# Changing a nanobody against a Bacillota carrier domain-containing protein

The target is a carrier domain-containing protein from Bacillota: MTEQEFIEKMQEEVLDTDSEIVLDMALTDVEEWDSLSFVSFIAMAKESGFTNVNREAVNKAVTIKDLYELVK

The starting nanobody, numbered sequentially along its chain, is: QVQLVESGGGLVQPGGSLRLSCAASGFTLSDYNMIWVRQAPGKGPEWIAYIESSGEILRDDSTKGRFTISRDNAKNTLYLQMTSLKPEDTALYYCARFTGKRRWLEYRGPGTQVTVSS

The predicted pose of the binder on its target:
Amino acid sequence: MTEQEFIEKMQEEVLDTDSEIVLDMALTDVEEWDSLSFVSFIAMAKESGFTNVNREAVNKAVTIKDLYELVK
Amino acid sequence: QVQLVESGGGLVQPGGSLRLSCAASGFTLSDYNMIWVRQAPGKGPEWIAYIESSGEILRDDSTKGRFTISRDNAKNTLYLQMTSLKPEDTALYYCARFTGKRRWLEYRGPGTQVTVSS
Repeated sequence: MTEQEFIEKMQEEVLDTDSEIVLDMALTDVEEWDSLSFVSFIAMAKESGFTNVNREAVNKAVTIKDLYELVK
Repeated sequence: QVQLVESGGGLVQPGGSLRLSCAASGFTLSDYNMIWVRQAPGKGPEWIAYIESSGEILRDDSTKGRFTISRDNAKNTLYLQMTSLKPEDTALYYCARFTGKRRWLEYRGPGTQVTVSS
């Protein structure tokens, strides 16, 4: 998926936020990133065809870009 | 009206087991994705186990296989089997419908308290 598609899905489906999301943001700086957003990301990845995205892979992510690398 | 009611919590000693139940009404449980979440005082919500309408399960590996989600579609009831309970498992446990597309829970029950203490 493209960067723009990813950002839109992150804002609307994973984080449910109106805030700007950019790839360089640290996940610790994203208030909406929590245990439930974590599960929502994995569900979104599976629906997009990335069935190998799991807890271990997402736990290694530090930035929004790290999450994008899992679903591009 | 959609309703979820949890039960089965209580006080248990370390190493003990509990089975939590989540009785659903107003909808067919197997048509939806369902999740167990816990929340301890002073902490954010923590997902425990997730079952898709298809029956596929996603678990939080941090519990190291101690917790198992299941459902009985004939009883319209979701379960969480907990074993080898530890004091850090003390929390309010609740079930909810979960779309998988937003971090918000659509409908959640009031929860059932699990307290692990000697």

Every structure and outcome described here is a computed prediction, and none comes from a measurement.

1. The first variant is Glu52Trp/Phe98His, with changes in the binder's CDR2 and CDR3 loops. The starting design cannot be placed reliably on the target, so what the old residues touch is unknown. The variant is predicted to bind better and becomes the parent. Trp52 rests against target Ala43 and Lys46 and hydrogen-bonds to Glu47, while His98 sits against target Ser40 and hydrogen-bonds to it. A broad indole ring plausibly suits the helix surface around a small alanine, and histidine offers serine a polar partner that phenylalanine cannot, but this comparison does not separate their contributions.

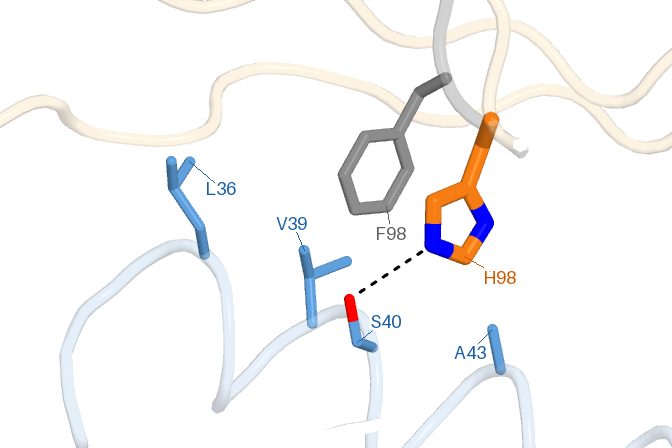
Phe98His, with the old side chain in gray, the new one in orange, and target Leu36, Val39, Ser40 and Ala43 in blue. In every panel, a dashed line is a polar contact in that particular model; the discussion ignores those that don't recur across predictions.

2. Trp52Ser/Trp104Leu replaces the tryptophan that meets target Ala43, Lys46 and Glu47, along with a CDR3 tryptophan that lies against target Leu36. Predicted binding is far worse, and the parent stays. The variant has no dependable binding position from which to read new contacts. Both replacements are smaller, so a loss of buried surface is a likely cause, though either change could be responsible.

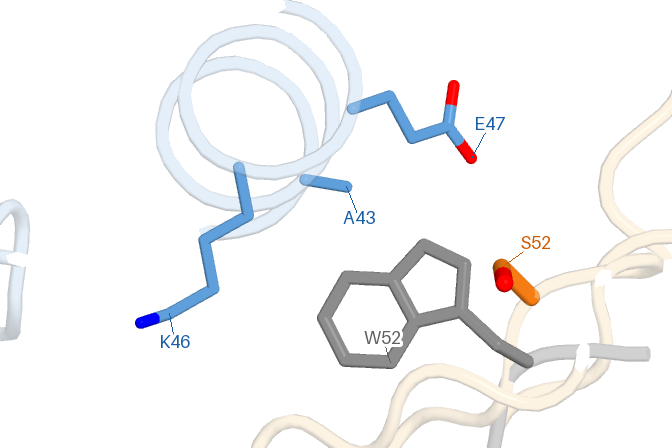
Trp52Ser beside target Ala43, Lys46 and Glu47.

3. Tyr50Val/Trp52Asp alters two CDR2 aromatics: Tyr50, which covers target Val39 and Ala43, and Trp52, just along the same helix. This variant is predicted to bind worse and is set aside. Val50 only grazes target Val39, and Asp52 forms a salt bridge with target Lys46. Binder Trp104 gains a hydrogen bond to target Ser40, but binder His98 loses its hold on that serine, and binder Glu56 stops packing against target Lys46. The new polar contacts apparently do not make up for the lost packing.

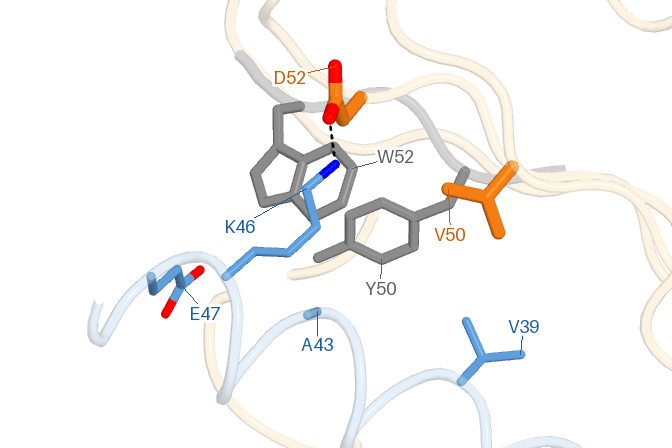
Tyr50Val/Trp52Asp with target Val39, Ala43, Lys46 and Glu47.

4. Trp52Asn/Lys101Ser changes the tryptophan over target Ala43 and Lys46, together with a CDR3 lysine that only brushes target Glu12 and Glu13. The prediction is for worse binding, so neither change is kept. No trustworthy placement emerges for the variant. Asparagine may be too small to stand in for tryptophan, and serine removes a positive charge near an acidic stretch of the target, but the two effects cannot be told apart.

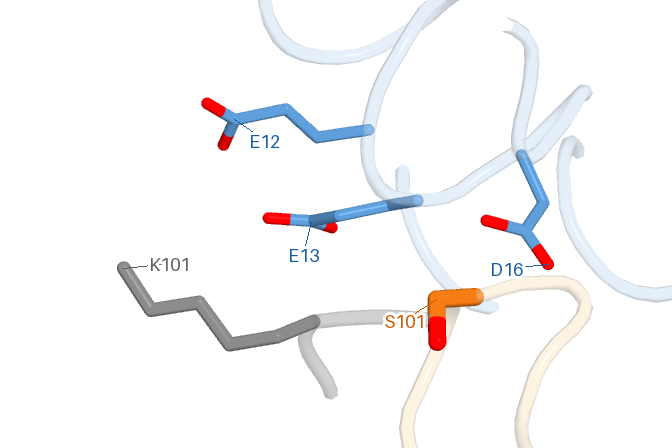
Lys101Ser, with the variant laid onto the parent's pose near target Glu12, Glu13 and Asp16.

5. Thr99Glu changes a CDR3 residue that has no lasting contact with the target. The variant is predicted to bind better and takes over as parent. Glu99 makes no lasting contact either, but hydrogen bonds appear elsewhere. Binder Trp47 bonds to the backbone of target Ser35, while binder Lys101 bonds to the backbone of target Glu32 and pairs backbone to backbone with target Glu13. The effect looks indirect, perhaps through a loop shape that seats the binder more closely.

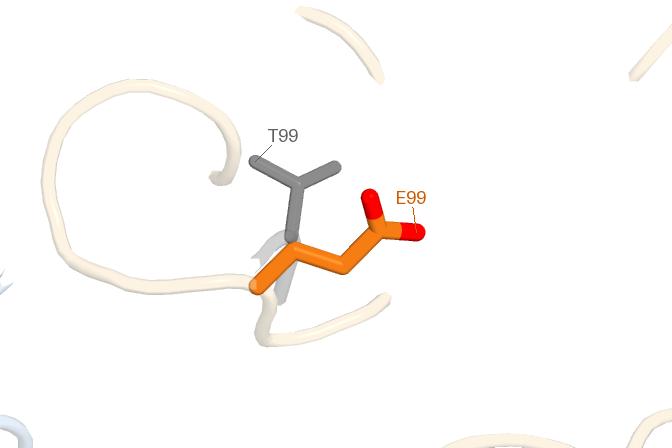
Thr99Glu, with no target residue close enough to be drawn.

6. Arg103Ser shortens another CDR3 side chain that does not engage the target. Binding is predicted to be better, and this variant becomes the parent. Ser103 also stays out of steady contact, so the contacts do not explain the gain. Simple charge attraction is an unlikely explanation too, since the change takes a positive charge away from a binder facing an acidic target.

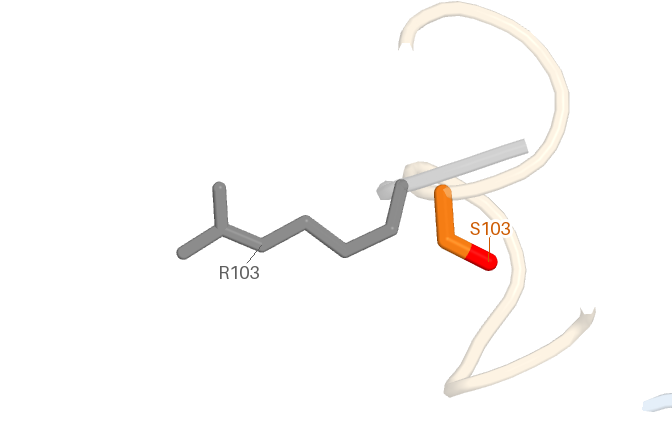
Arg103Ser, with no target residue near enough to show.

7. In Trp52Gln/Trp104Asp, the old residues are the tryptophans lying against target Ala43 and Lys46 and against target Leu36, respectively. The pair is predicted to bind far worse and is dropped. Gln52 merely skims target Ala43, Lys46 and Glu47, and Asp104 has no stable partner. Binder Leu58 picks up target Lys46, but binder Trp47 loses its bond to the target's Ser35 backbone, and binder Lys101 no longer packs against target Val14 and Asp16. Polar side chains probably make poor substitutes for large rings on these largely nonpolar surfaces.

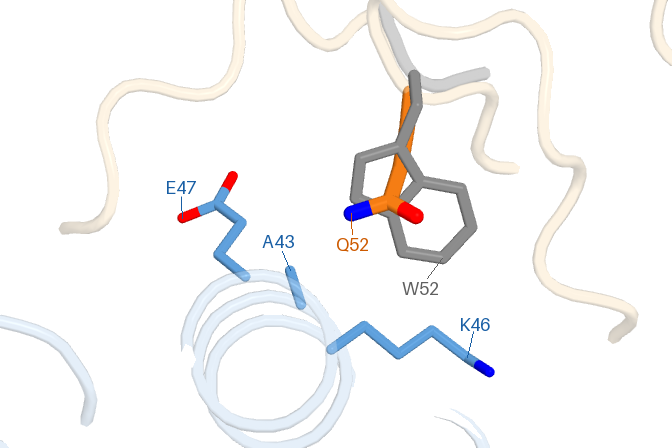
Trp52Gln next to target Ala43, Lys46 and Glu47.

8. Ile35Tyr enlarges a CDR1 residue that lightly touches target Leu36 and Val39. Predicted binding is about the same, and the parent keeps isoleucine. Tyr35 packs against target Val39, binder Asp60 meets target Arg55, and binder Lys101 gains packing with target Ser37 and a backbone hydrogen bond to target Ser40. The added contacts bring no clear benefit, possibly because fitting in the larger ring has a cost of its own.

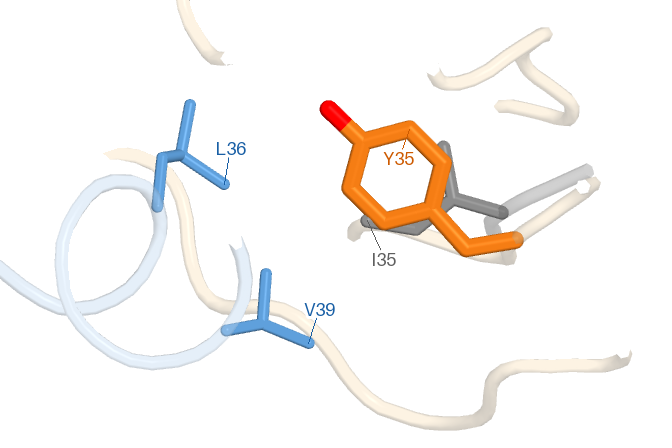
Ile35Tyr with target Leu36 and Val39.

9. Asn33Asp/Ile35Thr makes two changes in CDR1, where Asn33 hydrogen-bonds to target Glu47 and Ile35 sits at the edge of target Leu36 and Val39. The variant is predicted to bind worse and is not carried forward. Neither new residue holds a contact with the target. Aspartate lacks asparagine's hydrogen-bond donor and brings a negative charge toward a glutamate, which could explain the result, although the smaller, more polar threonine may contribute.

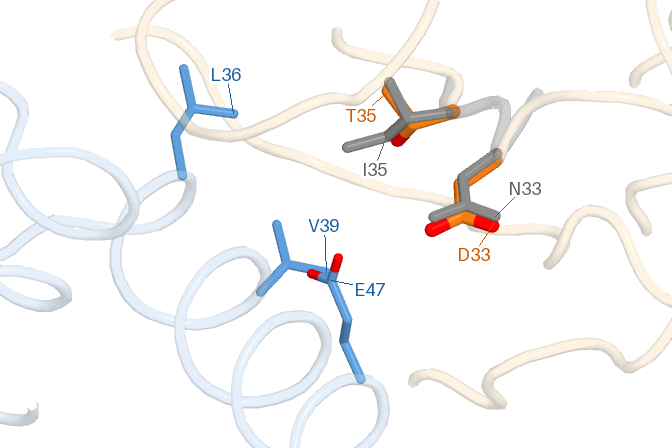
Asn33Asp/Ile35Thr with target Leu36, Val39 and Glu47.

10. Glu56Asp/Glu99Arg shortens the CDR2 glutamate that forms a salt bridge with target Lys46 and reverses the charge of Glu99, which has no regular target partner. Modelled binding is worse, leaving the parent in place. Asp56 preserves the salt bridge, Arg99 remains out of contact, and binder Lys101 adds a backbone hydrogen bond to target Ser40. These contacts do not account for the decline. One possibility is that arginine undoes the indirect benefit of Glu99.

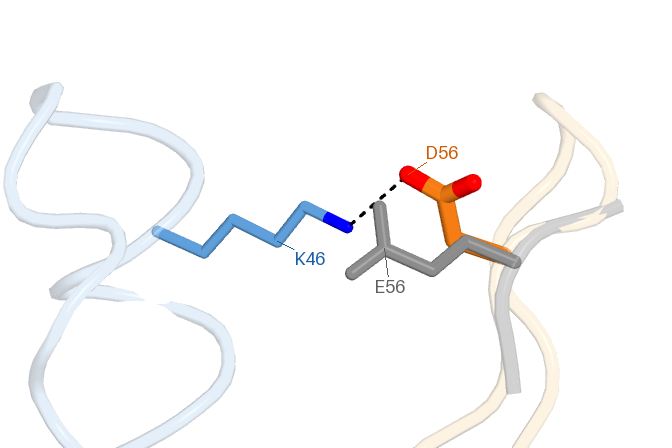
Glu56Asp beside target Lys46.

11. Trp52Glu restores the starting residue at the position that covers target Ala43 and Lys46. It is predicted to bind worse, so tryptophan stays. Glu52 makes only glancing contact with target Lys46. Binder Leu58 now packs against that lysine, and binder Trp47 loses its hydrogen bond to the target's Ser35 backbone. Because this change is made alone, it isolates the value of Trp52 and suggests that covering this patch matters more than offering the lysine an opposite charge.

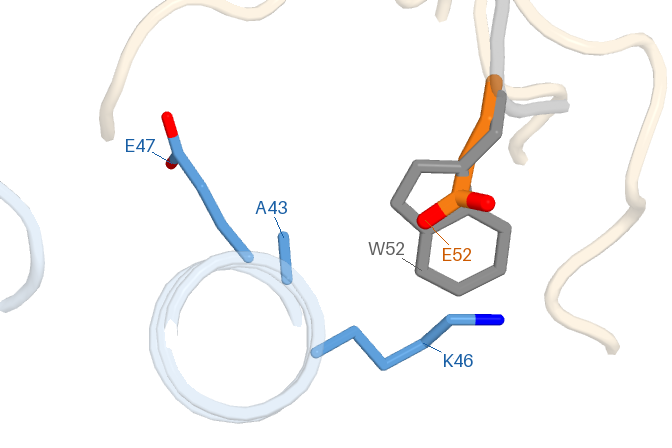
Trp52Glu with target Ala43, Lys46 and Glu47.

12. Glu56Thr/Arg102Lys changes two charged residues: Glu56 pairs with target Lys46, and Arg102 in CDR3 lies against target Asp16 and forms a salt bridge with it. The variant is predicted to bind far worse and is discarded. Thr56 loses steady contact, while Lys102 still touches target Asp16 but without the bridge. Binder Asp60 gains packing and a hydrogen bond with target Arg55, and binder Trp47 gives up its bond to the target's Ser35 backbone. The lost salt bridges are the likely cause, in unknown proportion. Lysine keeps arginine's charge but may lack the reach and shape needed here.

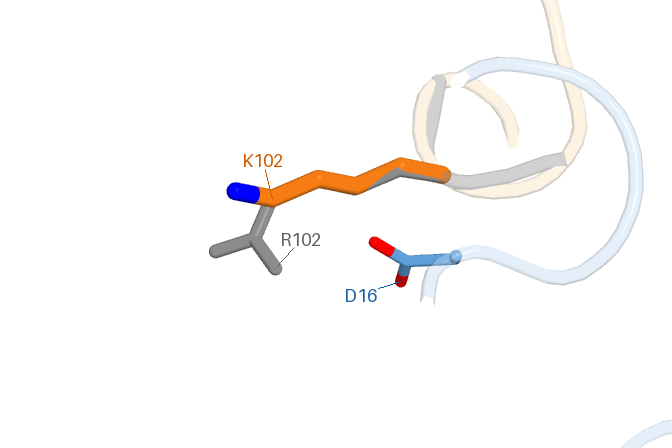
Arg102Lys next to target Asp16.

13. Asn33Tyr/Trp104Val replaces the hydrogen-bond partner of target Glu47 and the ring that rests on target Leu36. Far worse binding is predicted, and the parent is retained. Tyr33 leans against target Glu47 without the hydrogen bond, Val104 makes no persistent contact, and binder Arg102 loses its salt bridge to target Asp16. Valine is probably too short to reach the leucine. This fits the poor showing of leucine and aspartate at binder position 104, though each came with a second change.

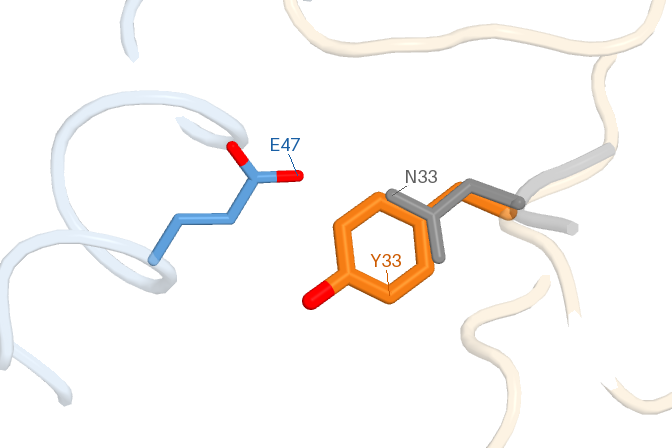
Asn33Tyr beside target Glu47.

14. Leu29Ile swaps a CDR1 leucine that has no sustained target contact for its isomer. Predicted binding is essentially unchanged, and the parent keeps leucine. Ile29 does not engage the target either, and a similar side chain outside the interface presumably disturbs little.

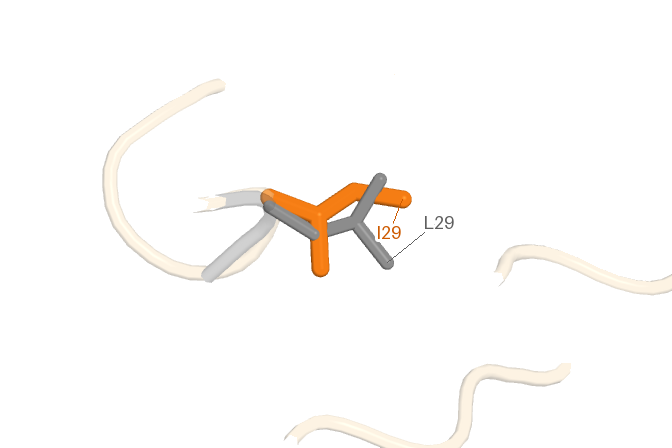
Leu29Ile, with no target residue close enough to appear.

15. Lys101His changes a residue that packs against target Val14, Leu15, Asp16 and Leu36. This lysine also forms a salt bridge with target Asp34 and hydrogen-bonds to the target's Ser37 and the backbones of Glu13 and Glu32. The variant is predicted to bind far worse and is not kept. His101 is left resting against target Glu13 alone. Lysine seems to fit because its long carbon chain passes nonpolar residues and delivers a positive charge to a group of oxygen atoms, whereas histidine is shorter and mostly neutral.

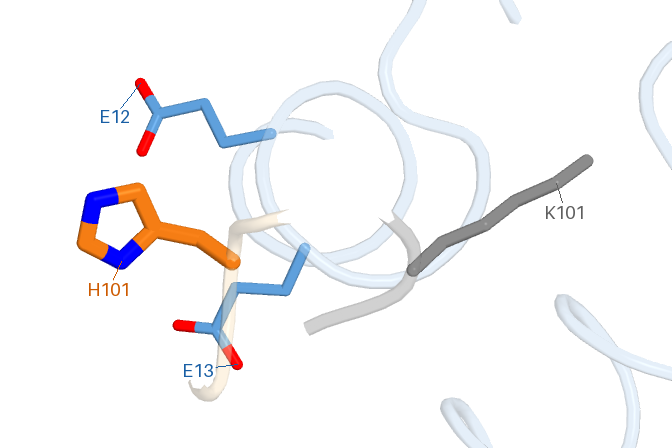
Lys101His, with the parent laid onto the variant's pose near target Glu12 and Glu13.

16. Leu58Asn puts an amide in place of the CDR2 leucine that sits against target Ile42. The change is predicted to make binding worse, so leucine remains. Asn58 hardly reaches the isoleucine. Binder Trp52 and Asp60 gain packing with target Glu47 and Arg55, respectively, while binder Trp47 loses its bond to the target's Ser35 backbone. Since asparagine is not much smaller than leucine, the loss of a hydrophobic match is a reasonable explanation.

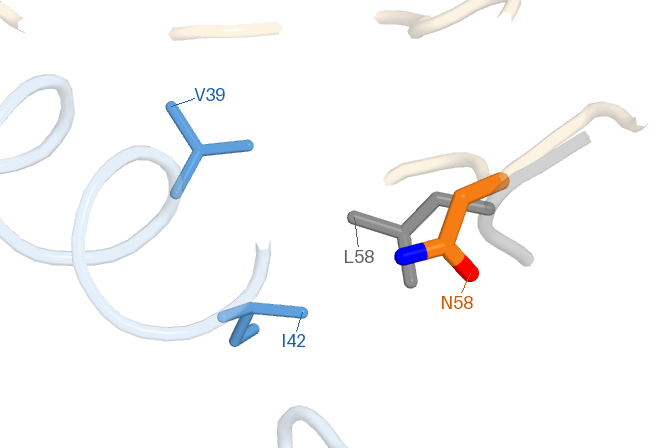
Leu58Asn with target Val39 and Ile42.

17. Lys101Phe puts an aromatic ring where lysine runs past target Val14, Leu15, Asp16 and Leu36 and bonds with Glu13, Glu32, Asp34 and Ser37. Binding is predicted to be far worse, and the parent stands. Phe101 packs against target Val14, Leu15, Asp16, Asp34, Leu36 and Ser37, but the salt bridge and hydrogen bonds are gone. Filling the site therefore appears insufficient. Together with the histidine variant, this points to the lysine's charge and hydrogen bonding as what the site needs.

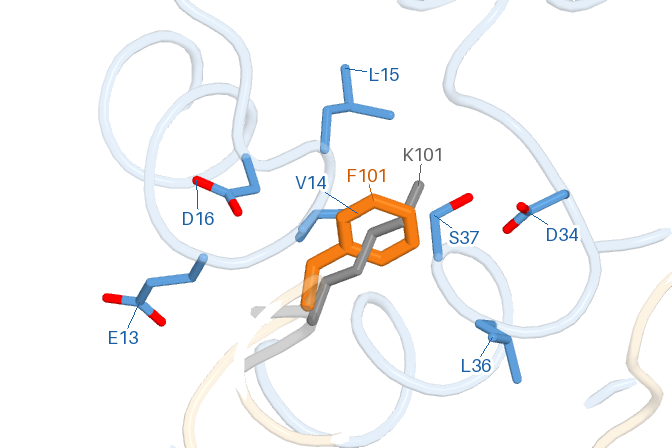
Lys101Phe among target Glu13, Val14, Leu15, Asp16, Asp34, Leu36 and Ser37.

The best design overall is variant 6, which carries Glu52Trp/Phe98His/Thr99Glu/Arg103Ser. It is predicted to bind far better than the starting nanobody, and its interface is modelled with moderate confidence.

Its sequence is: QVQLVESGGGLVQPGGSLRLSCAASGFTLSDYNMIWVRQAPGKGPEWIAYIWSSGEILRDDSTKGRFTISRDNAKNTLYLQMTSLKPEDTALYYCARHEGKRSWLEYRGPGTQVTVSS

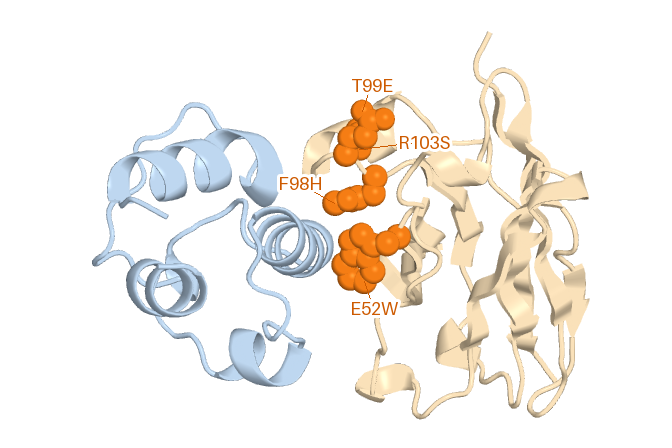
The whole final complex, with the target in pale blue, the binder in pale orange and the side chains that differ from the start as orange spheres.

The predictions favor a binder that covers the target's helix from Ser35 to Glu47 with aromatic and nonpolar side chains. Binder Trp104 and framework residues Val37 and Pro45 gather around target Leu36, and framework Trp47 meets target Ser35 and Val39. In CDR2, Tyr50 covers target Val39 and Ala43, Leu58 meets target Ile42, and Trp52 lies over target Ala43 and Lys46. Single changes support a large ring at binder position 52 and a hydrophobic residue at 58, while the case for Tyr50 and Trp104 rests on paired changes.

Around that surface, the predictions favor well-matched polar partners, most clearly a lysine at binder position 101 that reaches target Asp34 and its neighbors. Binder Glu56, Asp60 and Arg102 form salt bridges with target Lys46, Arg55 and Asp16, respectively, and binder Asn33 and His98 hydrogen-bond to target Glu47 and Ser40. Glutamate at binder position 99 and serine at 103 are favored even without steady contacts. The changes to avoid, as modelled, are trading the binder's interface aromatics for small or polar residues, making position 58 polar, giving up the salt bridges at 56 and 102 together, and putting a ring in place of Lys101.